# A nanobody interface on a Desulfacinum response regulator receiver domain

The binder, a 115-residue nanobody, covers a surface formed by two helices and the neighbouring strands and loops of a response regulator receiver domain-containing protein from Desulfacinum. This surface mixes nonpolar side chains with both acidic and basic ones.

Target sequence: MRWIYVVDDSPLFVNRVREVVDEFPDAALLGMSNNLKDAWMEIREWKPDIVVVDLQLGEESGLVLLHRIKKELPDMRVIMTTGSLFPQYRKQCLQAGADGFVSKGGDPAQELVQALRACMKG

Starting nanobody: QVQLQESGGGLVQAGGSLRLSCAASGSISNVNSATWYRQAPGKQREWVATMFRRGLKIYASSVEGRFTLSRDNAKNTVYLQMNSLKPEDTAVYYCNLLADKRLYWGQGTQVTVSS

The predicted pose of the binder on its target:
């Protein structure tokens, strides 16, 4: 079983992640939060296998969480997501160590399936 | 070994209301999420709604605006308030809890909505 944690403040996107994860027989959605403080506390407590993190969480940057996870929990996989279509965000996230990237602007379900499959191969 | 008990189902006329309860035994702690599913005879089980520990509630489009999740302050009971019920809501409703990386299922409660 691979446990997935979502950090996002959009109910629509969280439901999209639930739908995608439900199609994986060996994965389950462990939980969610909508801010960095709660996310960090729960990620450390529950130790998910994969975290799906929104690049922009209100006034906060999801890159802060990515950096913290890669420094302190290096086995944990991180998929970054964004509503922006600017290509520099994909490059920035991957250079910061993200294990995947999903744009919300197109068909995020297909991108999320691909990113999850890639993380589960490890 | 039933650790979840659903209750509150029954027979109601269309337009009516029911409140389902999902009572967890004290051995289930640290609940990450609570989910309601339903299954009508001869159909696949359908997701209805999920409430996450950190506050988000998400609903299937077929029930949004009519069904509301809530939680008892004692932390062991989750409720599904079902308003404006329709015959197509007729199903066995199941509660599912995720706690400590384990999934717990109740036995289900029947909801029947007559026209």

Residues are numbered sequentially along each chain, not by an antibody scheme. All structures and binding changes are a model's predictions for each variant, and none is measured. Every substitution is in the binder, and each variant is compared with the baseline, the best design up to that point.

## The CDR loops around the target's strands

Asn30Asp+Phe52Ile is predicted to destabilize the complex severely. In the starting design, Asn30 of CDR1 rests against the target's Trp46, and Phe52 of CDR2 covers a nonpolar patch formed by the target's Val14, Leu29, Gly31 and Met32. The variant cannot be placed reliably on the target, so its contacts are unknown and the cost cannot be divided between the substitutions.

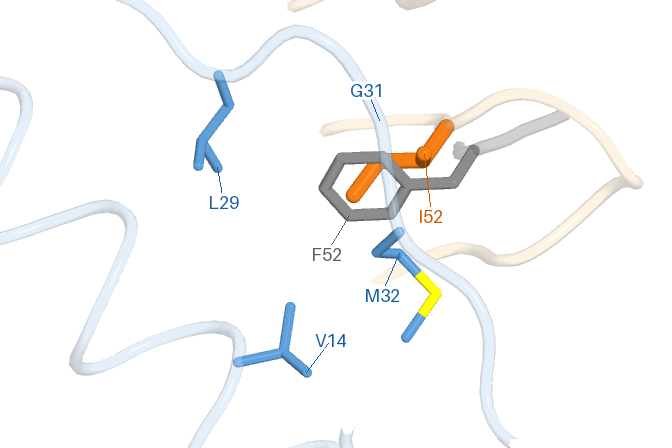
Phe52Ile beside target Val14, Leu29, Gly31 and Met32, with the old side chain gray, the new one orange and target residues blue. The close-ups each come from a single predicted structure, whose polar contacts are dashed; some don't hold up in repeat predictions, and the text doesn't count them.

Arg53Phe+Leu103Gln is predicted to stabilize the complex and becomes the baseline. CDR2 position 53 gives up a salt bridge with the target's Glu42 and packs against its Trp46, while CDR3 position 103 makes no consistent contact before or after. Pairing two aromatic side chains plausibly buries more surface than an exposed ion pair, although neither substitution is tested alone.

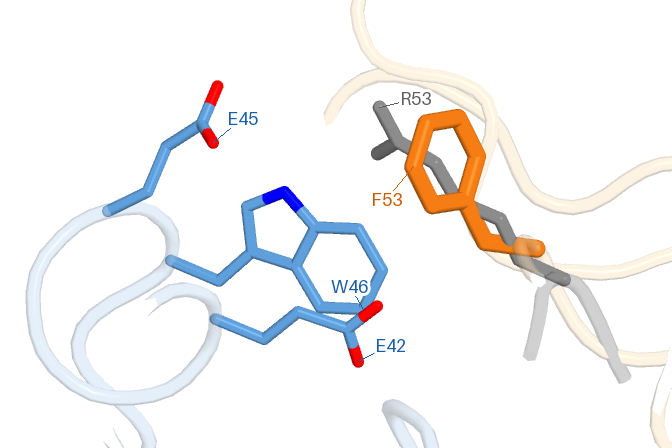
Arg53Phe near target Glu42, Glu45 and Trp46.

With Arg54Thr+Lys101Gln, the model predicts strong destabilization. CDR2 Arg54 forms salt bridges with the target's Asp38 and Glu42, whereas threonine hydrogen-bonds to the backbone of target Met32. In CDR3, Lys101 lies across target Trp3 and Leu30 and bonds to the backbone of target Trp46 and Lys47; glutamine contacts only Trp3. Both sites change, so this variant alone does not locate the cost.

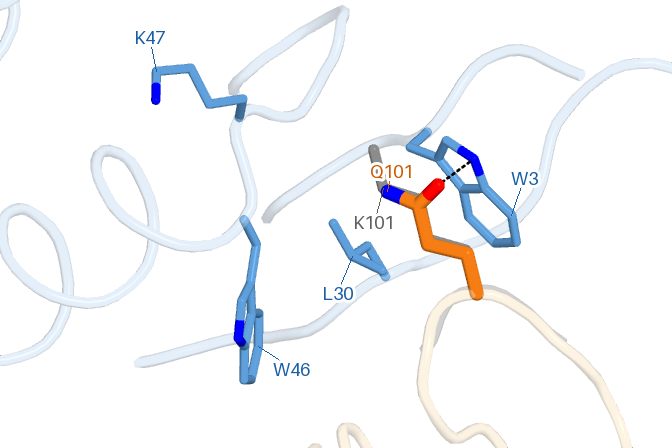
Lys101Gln among target Trp3, Leu30, Trp46 and Lys47.

Ser33Leu+Leu98Val gives a predicted gain in stability and is carried forward. CDR1 Ser33 has no lasting contact, but leucine reaches the target's Leu29 and Leu30. In CDR3, the shorter Val98 stays on target Trp3 and lets go of Leu30. The pair effectively hands target Leu30 from one loop to another, and the added nonpolar coverage of the strand may account for the gain.

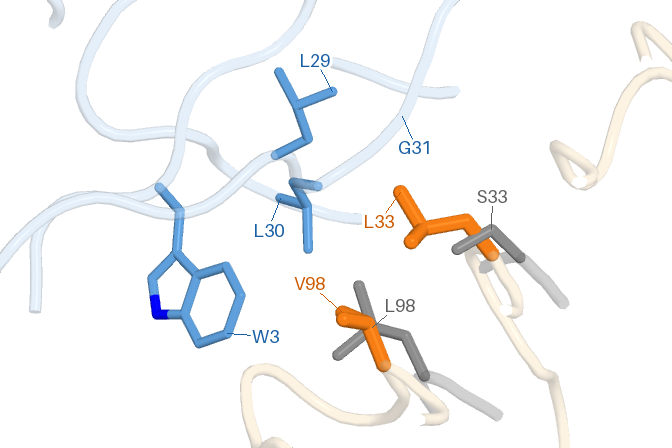
Leu98Val and Ser33Leu with target Trp3, Leu29, Leu30 and Gly31.

## The central patch and the acidic helix

Asn32Thr+Leu56Ile leaves predicted stability essentially unchanged, and the baseline stands. Like asparagine, CDR1 Thr32 hydrogen-bonds to the backbone of target Leu30 and touches target Trp46, though it no longer packs against Leu30. CDR2 Ile56 meets the same target residues as leucine: Pro11, Val14 and Met32. These conservative exchanges largely reproduce the existing interface.

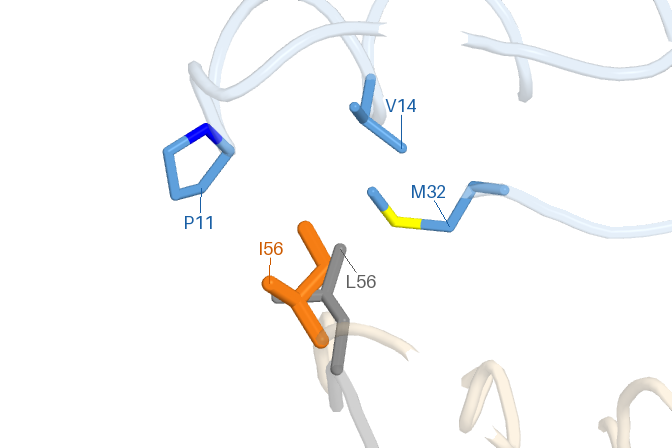
Leu56Ile against target Pro11, Val14 and Met32.

For Phe52His+Phe53Tyr, a large loss of stability is predicted. His52 leaves the target's Val14 and Leu29, remains on its Gly31 and Met32, and hydrogen-bonds to its Glu42 and the Met32 backbone. Tyr53 only grazes target Trp46, and binder Leu56 loses target Pro11 and Val14. The new polar bonds apparently fail to compensate for looser packing across CDR2.

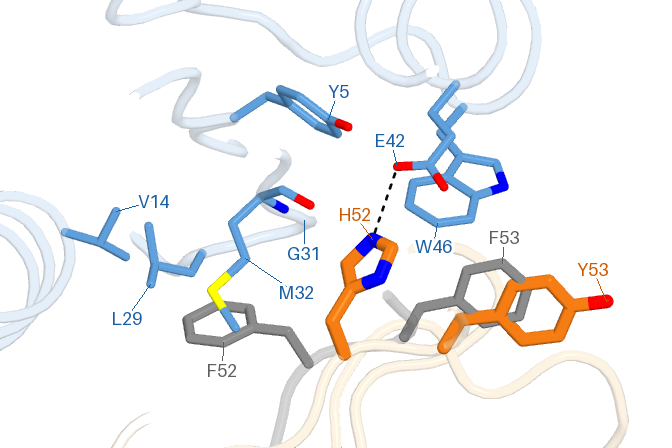
Phe52His and Phe53Tyr with target Val14, Leu29, Gly31, Met32, Glu42 and Trp46.

Asn32Val+Arg54Lys has no appreciable predicted effect and is not adopted. Val32 packs against the target's Leu30 and Trp46 but cannot make asparagine's side-chain hydrogen bond. Lys54 keeps the salt bridge to target Glu42 and drops the one to Asp38. Neither lost polar interaction appears essential.

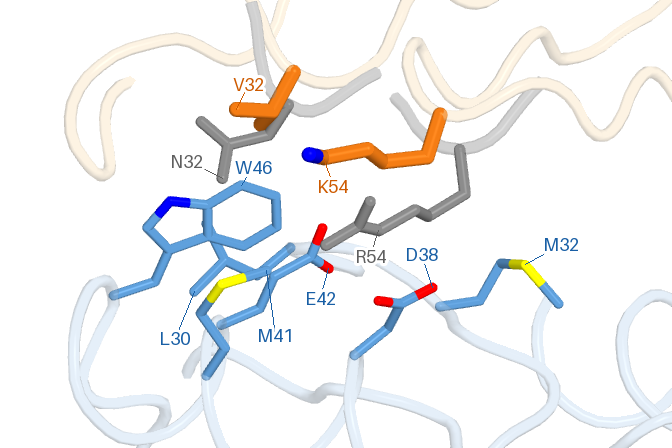
Arg54Lys and Asn32Val near target Leu30, Asp38, Glu42 and Trp46.

Arg54Gly+Lys101Gln is likewise predicted to be about neutral, leaving the baseline in place. Glycine removes both salt bridges to the target's Asp38 and Glu42. Gln101 here behaves much like lysine, packing on target Trp3 and Leu30 and bonding to the backbone of target Trp46 and Lys47, with an added hydrogen bond to Trp3. The bridges therefore seem dispensable. The earlier loss with Arg54Thr+Lys101Gln may reflect a poor fit of threonine, although the baselines differ.

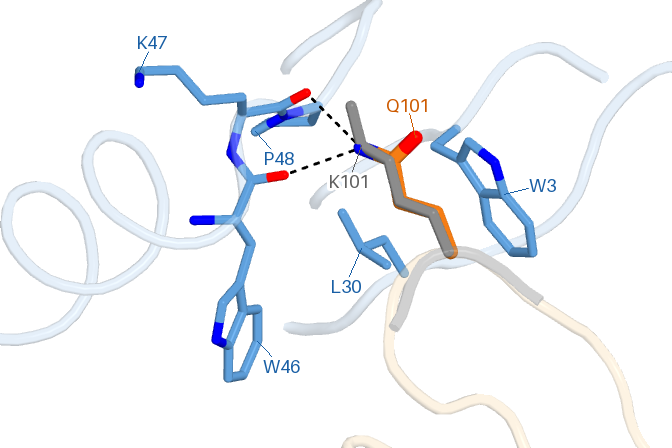
Lys101Gln with target Trp3, Leu30, Trp46 and Lys47.

Phe52Leu+Arg54Tyr is predicted to destabilize the complex sharply. Of the patch that phenylalanine covers, Leu52 reaches only target Met32. Tyr54 replaces the salt bridges with hydrogen bonds to the same acids and packs against the target's Ser33 and Asp38. Leucine may be a poor substitute for a broad, flat ring, but the tyrosine could also contribute.

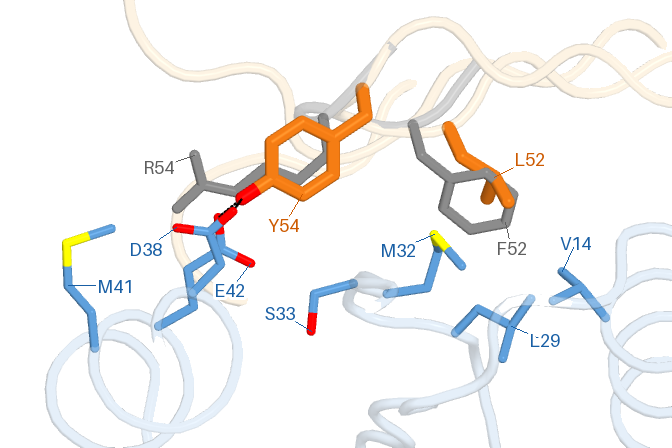
Arg54Tyr and Phe52Leu with target Val14, Leu29, Met32, Ser33, Asp38 and Glu42.

Arg54Tyr+Ile58His also brings a steep predicted fall in stability. Tyr54 lies against the target's Asp38 and Glu42 without bonding to them. CDR2 position 58 shifts from target Asn15 to Pro11, Val14 and Met32, while binder Phe52 and Leu56 both lose target Val14. Histidine may displace better packing partners, though Tyr54 is common to both of these variants and may itself be unfavorable.

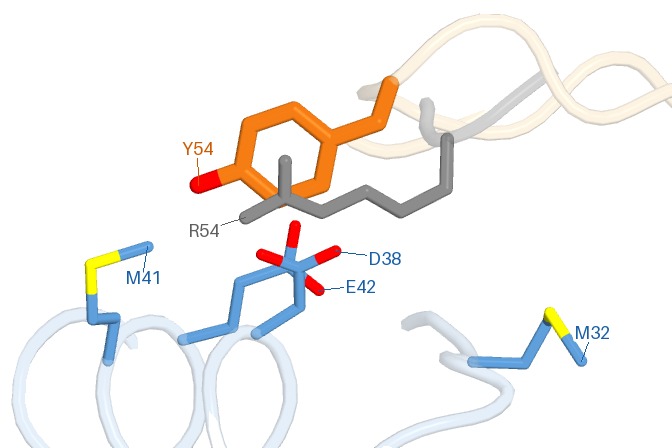
Arg54Tyr beside target Met32, Asp38, Met41 and Glu42.

## CDR2 along the target's first helix

Thr50Asp+Leu56Asp is predicted to stabilize the complex, making it the new baseline. CDR2 Thr50 scarcely reaches the target's Arg18, whereas aspartate forms a salt bridge with it. Binder Thr35 and Tyr37 also gain hydrogen bonds to that arginine. Asp56 retains target Met32 but releases Pro11 and Val14. The polar network around the target's positive charge is the likeliest source of the gain, since position 56 only loses contacts.

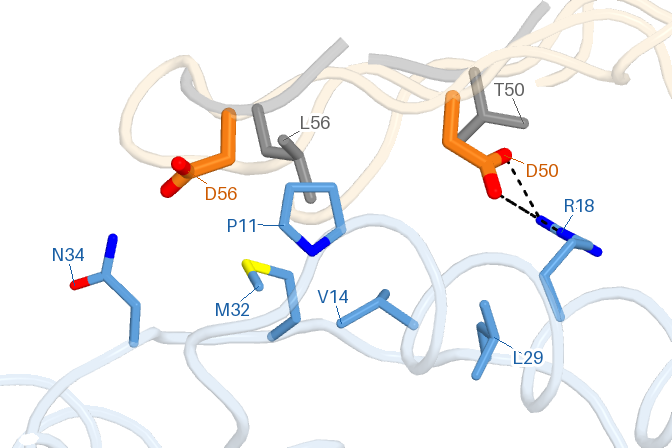
Leu56Asp and Thr50Asp with target Pro11, Val14, Arg18 and Met32.

Asp50Thr+Phe52Trp lowers the predicted stability. Restoring threonine removes the salt bridge to target Arg18, along with the hydrogen bonds from binder Thr35 and Tyr37. Framework Trp47 of the binder also loses target Glu19. Because Trp52 covers the same target residues as phenylalanine, the contacts point toward position 50.

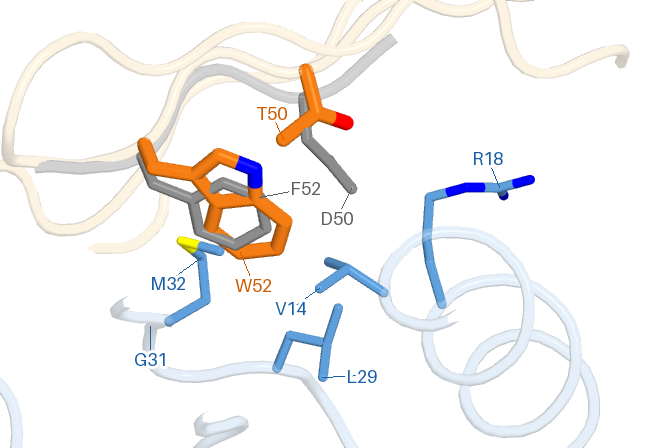
Phe52Trp and Asp50Thr near target Val14, Arg18, Leu29, Gly31 and Met32.

Destabilization is also predicted for Asp50Val+Ile58Val. Val50 finds no stable partner, and the network around target Arg18 again disappears. Ile58, which in this baseline packs against the target's Pro11, Val14 and Arg18, gives way to a valine touching only its Asn15. Lost charge pairing and reduced helix coverage may both contribute.

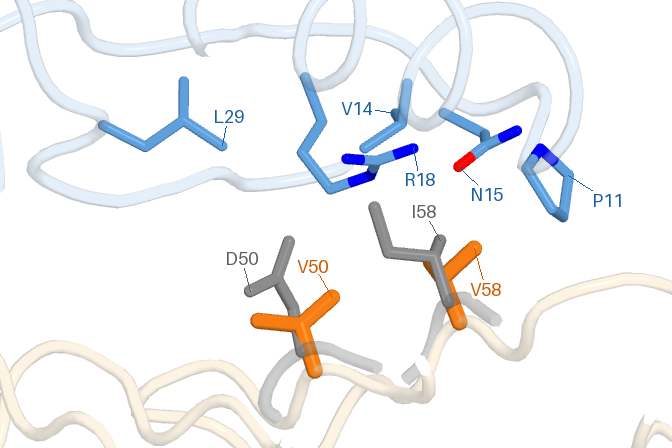
Ile58Val and Asp50Val along target Pro11, Val14, Asn15 and Arg18.

Asn32Phe+Ile58Leu is predicted to make the complex less stable. Phe32 meets the same target residues as asparagine, Leu30 and Trp46. Leu58 keeps target Pro11 and Val14 but exchanges Arg18 for Asn15, and binder Phe52 loses target Val14. These modest shifts do not clearly explain the result; added bulk at 32 or altered branching at 58 could be responsible.

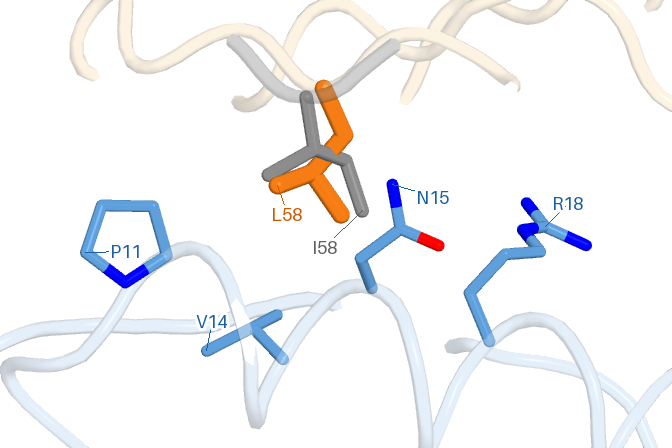
Ile58Leu against target Pro11, Val14, Asn15 and Arg18.

Predicted stability holds about level with Leu33Ile+Phe52Tyr, which is not carried forward. Ile33 extends that position's contact from the target's Leu29 to its Leu30 and Gly31. Tyr52 stays on target Gly31 and Met32 but leaves Val14 and Leu29, and binder Tyr37 gains a hydrogen bond to target Asp22. Gains may offset losses, or a six-membered ring at 52 may matter more than its exact partners.

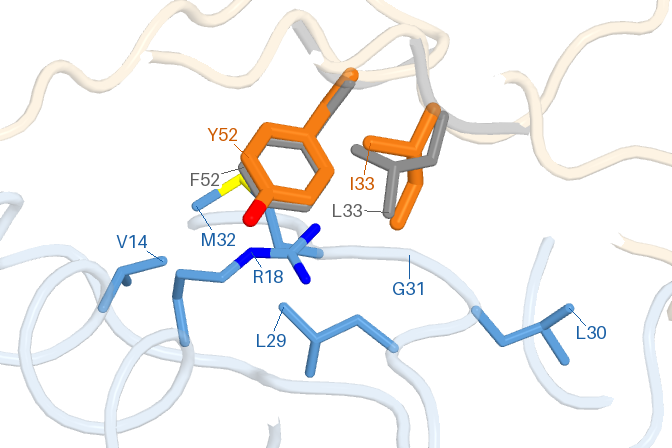
Phe52Tyr and Leu33Ile with target Val14, Leu29, Leu30, Gly31 and Met32.

## The first helix and the CDR3 edge

Asp50Phe+Lys101Arg is predicted to destabilize the complex substantially. Phe50 packs against the target's Val14, Arg18 and Met32, but the salt bridge and supporting hydrogen bonds to Arg18 are gone. Arg101 keeps target Trp3, loses Leu30 and gains a salt bridge to target Asp49. The new contacts do not compensate, consistent with Arg18 favoring a charged partner over a nonpolar one.

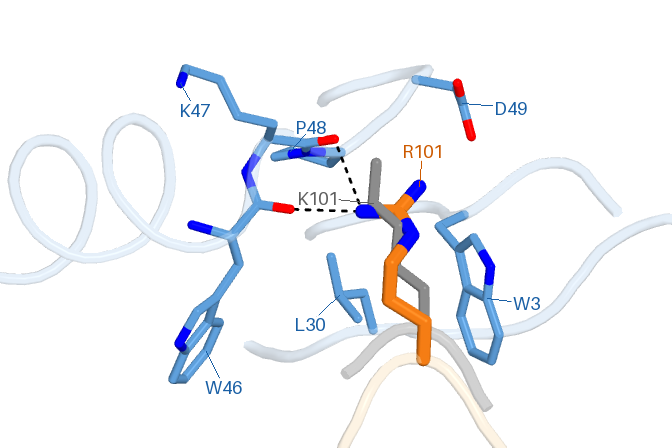
Lys101Arg near target Trp3, Leu30, Trp46, Lys47 and Asp49.

Asp56Phe+Tyr59Arg makes little difference to predicted stability, so the baseline is retained. Phe56 keeps target Met32 and adds Pro11. CDR2 position 59 hydrogen-bonds to target Asn15 through its own backbone, a contact that survives the side-chain change. Tolerance of phenylalanine at 56 supports the inference that Asp50 drove the earlier gain.

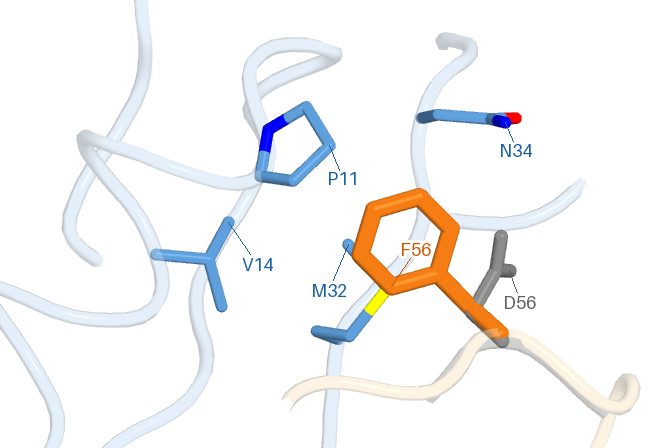
Asp56Phe beside target Pro11, Val14, Met32 and Asn34.

A large predicted destabilization follows Asp50Leu+Gln103Leu. Leucine at 50 resembles aspartate in shape and touches target Arg18, but it cannot pair with the charge, and binder Thr35 and Tyr37 again lose their hydrogen bonds. Position 103 packs against target Trp3 with either side chain. The contacts implicate position 50, although a cost from restoring Leu103 cannot be excluded.

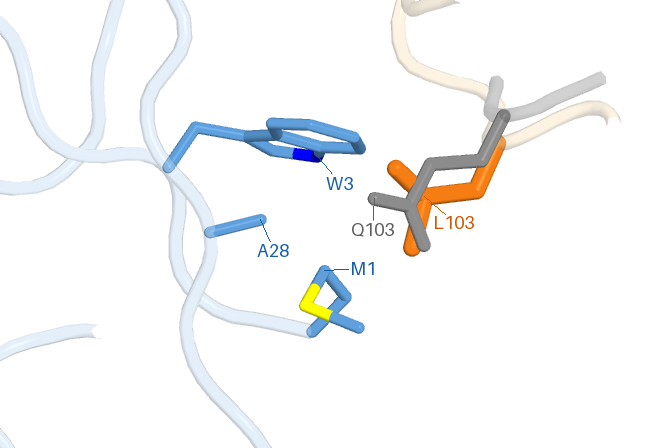
Gln103Leu near target Met1, Trp3 and Ala28.

Ile58Val+Lys101Trp is predicted to destabilize the complex. Val58 keeps the target's Pro11 and Val14 but falls short of its Arg18. Trp101 packs against target Trp3 and Trp46, loses Leu30, and bonds to the backbone of target Trp46 instead of Lys47. Each position gives up a baseline contact, and the added aromatic packing does not appear to make up the difference.

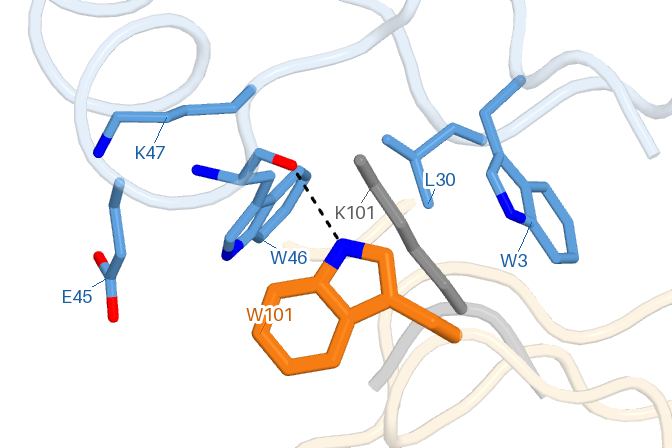
Lys101Trp among target Trp3, Leu30, Trp46 and Lys47.

## What the target wants from a binder

The best design carries Ser33Leu+Thr50Asp+Arg53Phe+Leu56Asp+Leu98Val+Leu103Gln. Its complex is predicted to be far more stable than the starting one, with a confidently modelled interface.

Final nanobody: QVQLQESGGGLVQAGGSLRLSCAASGSISNVNLATWYRQAPGKQREWVADMFFRGDKIYASSVEGRFTLSRDNAKNTVYLQMNSLKPEDTAVYYCNLVADKRQYWGQGTQVTVSS

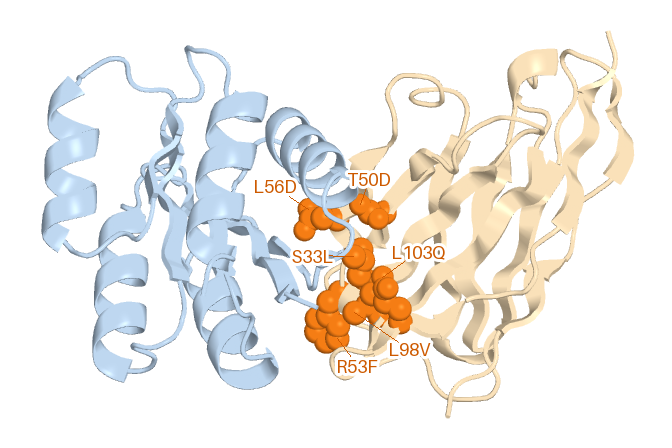
The whole final complex, with the target pale blue, the binder pale orange and side chains that differ from the start as orange spheres.

Because substitutions come in pairs, preferences at single positions are inferences. The predictions most consistently favor aspartate at binder position 50, paired with the target's Arg18 and supported by binder Thr35 and Tyr37. Every variant replacing that aspartate with threonine, valine, leucine or phenylalanine is predicted to be less stable.

Around this charge pair, the predictions favor nonpolar packing. Binder Phe52 covers the target's Val14, Leu29, Gly31 and Met32; tyrosine is tolerated alongside Ile33, while variants with isoleucine, leucine or histidine fare much worse. The preferred design also places Phe53 on target Trp46, a branched nonpolar residue at 33 on target Leu29, Val98 on target Trp3, and Ile58 along the first helix. At 101, lysine, or in one setting glutamine, spans target Trp3 and Leu30 and reaches the loop backbone.

Binder positions 56 and 59 appear permissive, 32 accepts small side chains, and 54 accepts arginine, lysine or glycine, so salt bridges to the acidic helix seem optional. The predictions argue against an uncharged residue at 50, a small or aliphatic replacement for Phe52, threonine or tyrosine at 54, and replacing Ile58. They also give no support to larger side chains at 32 or 101.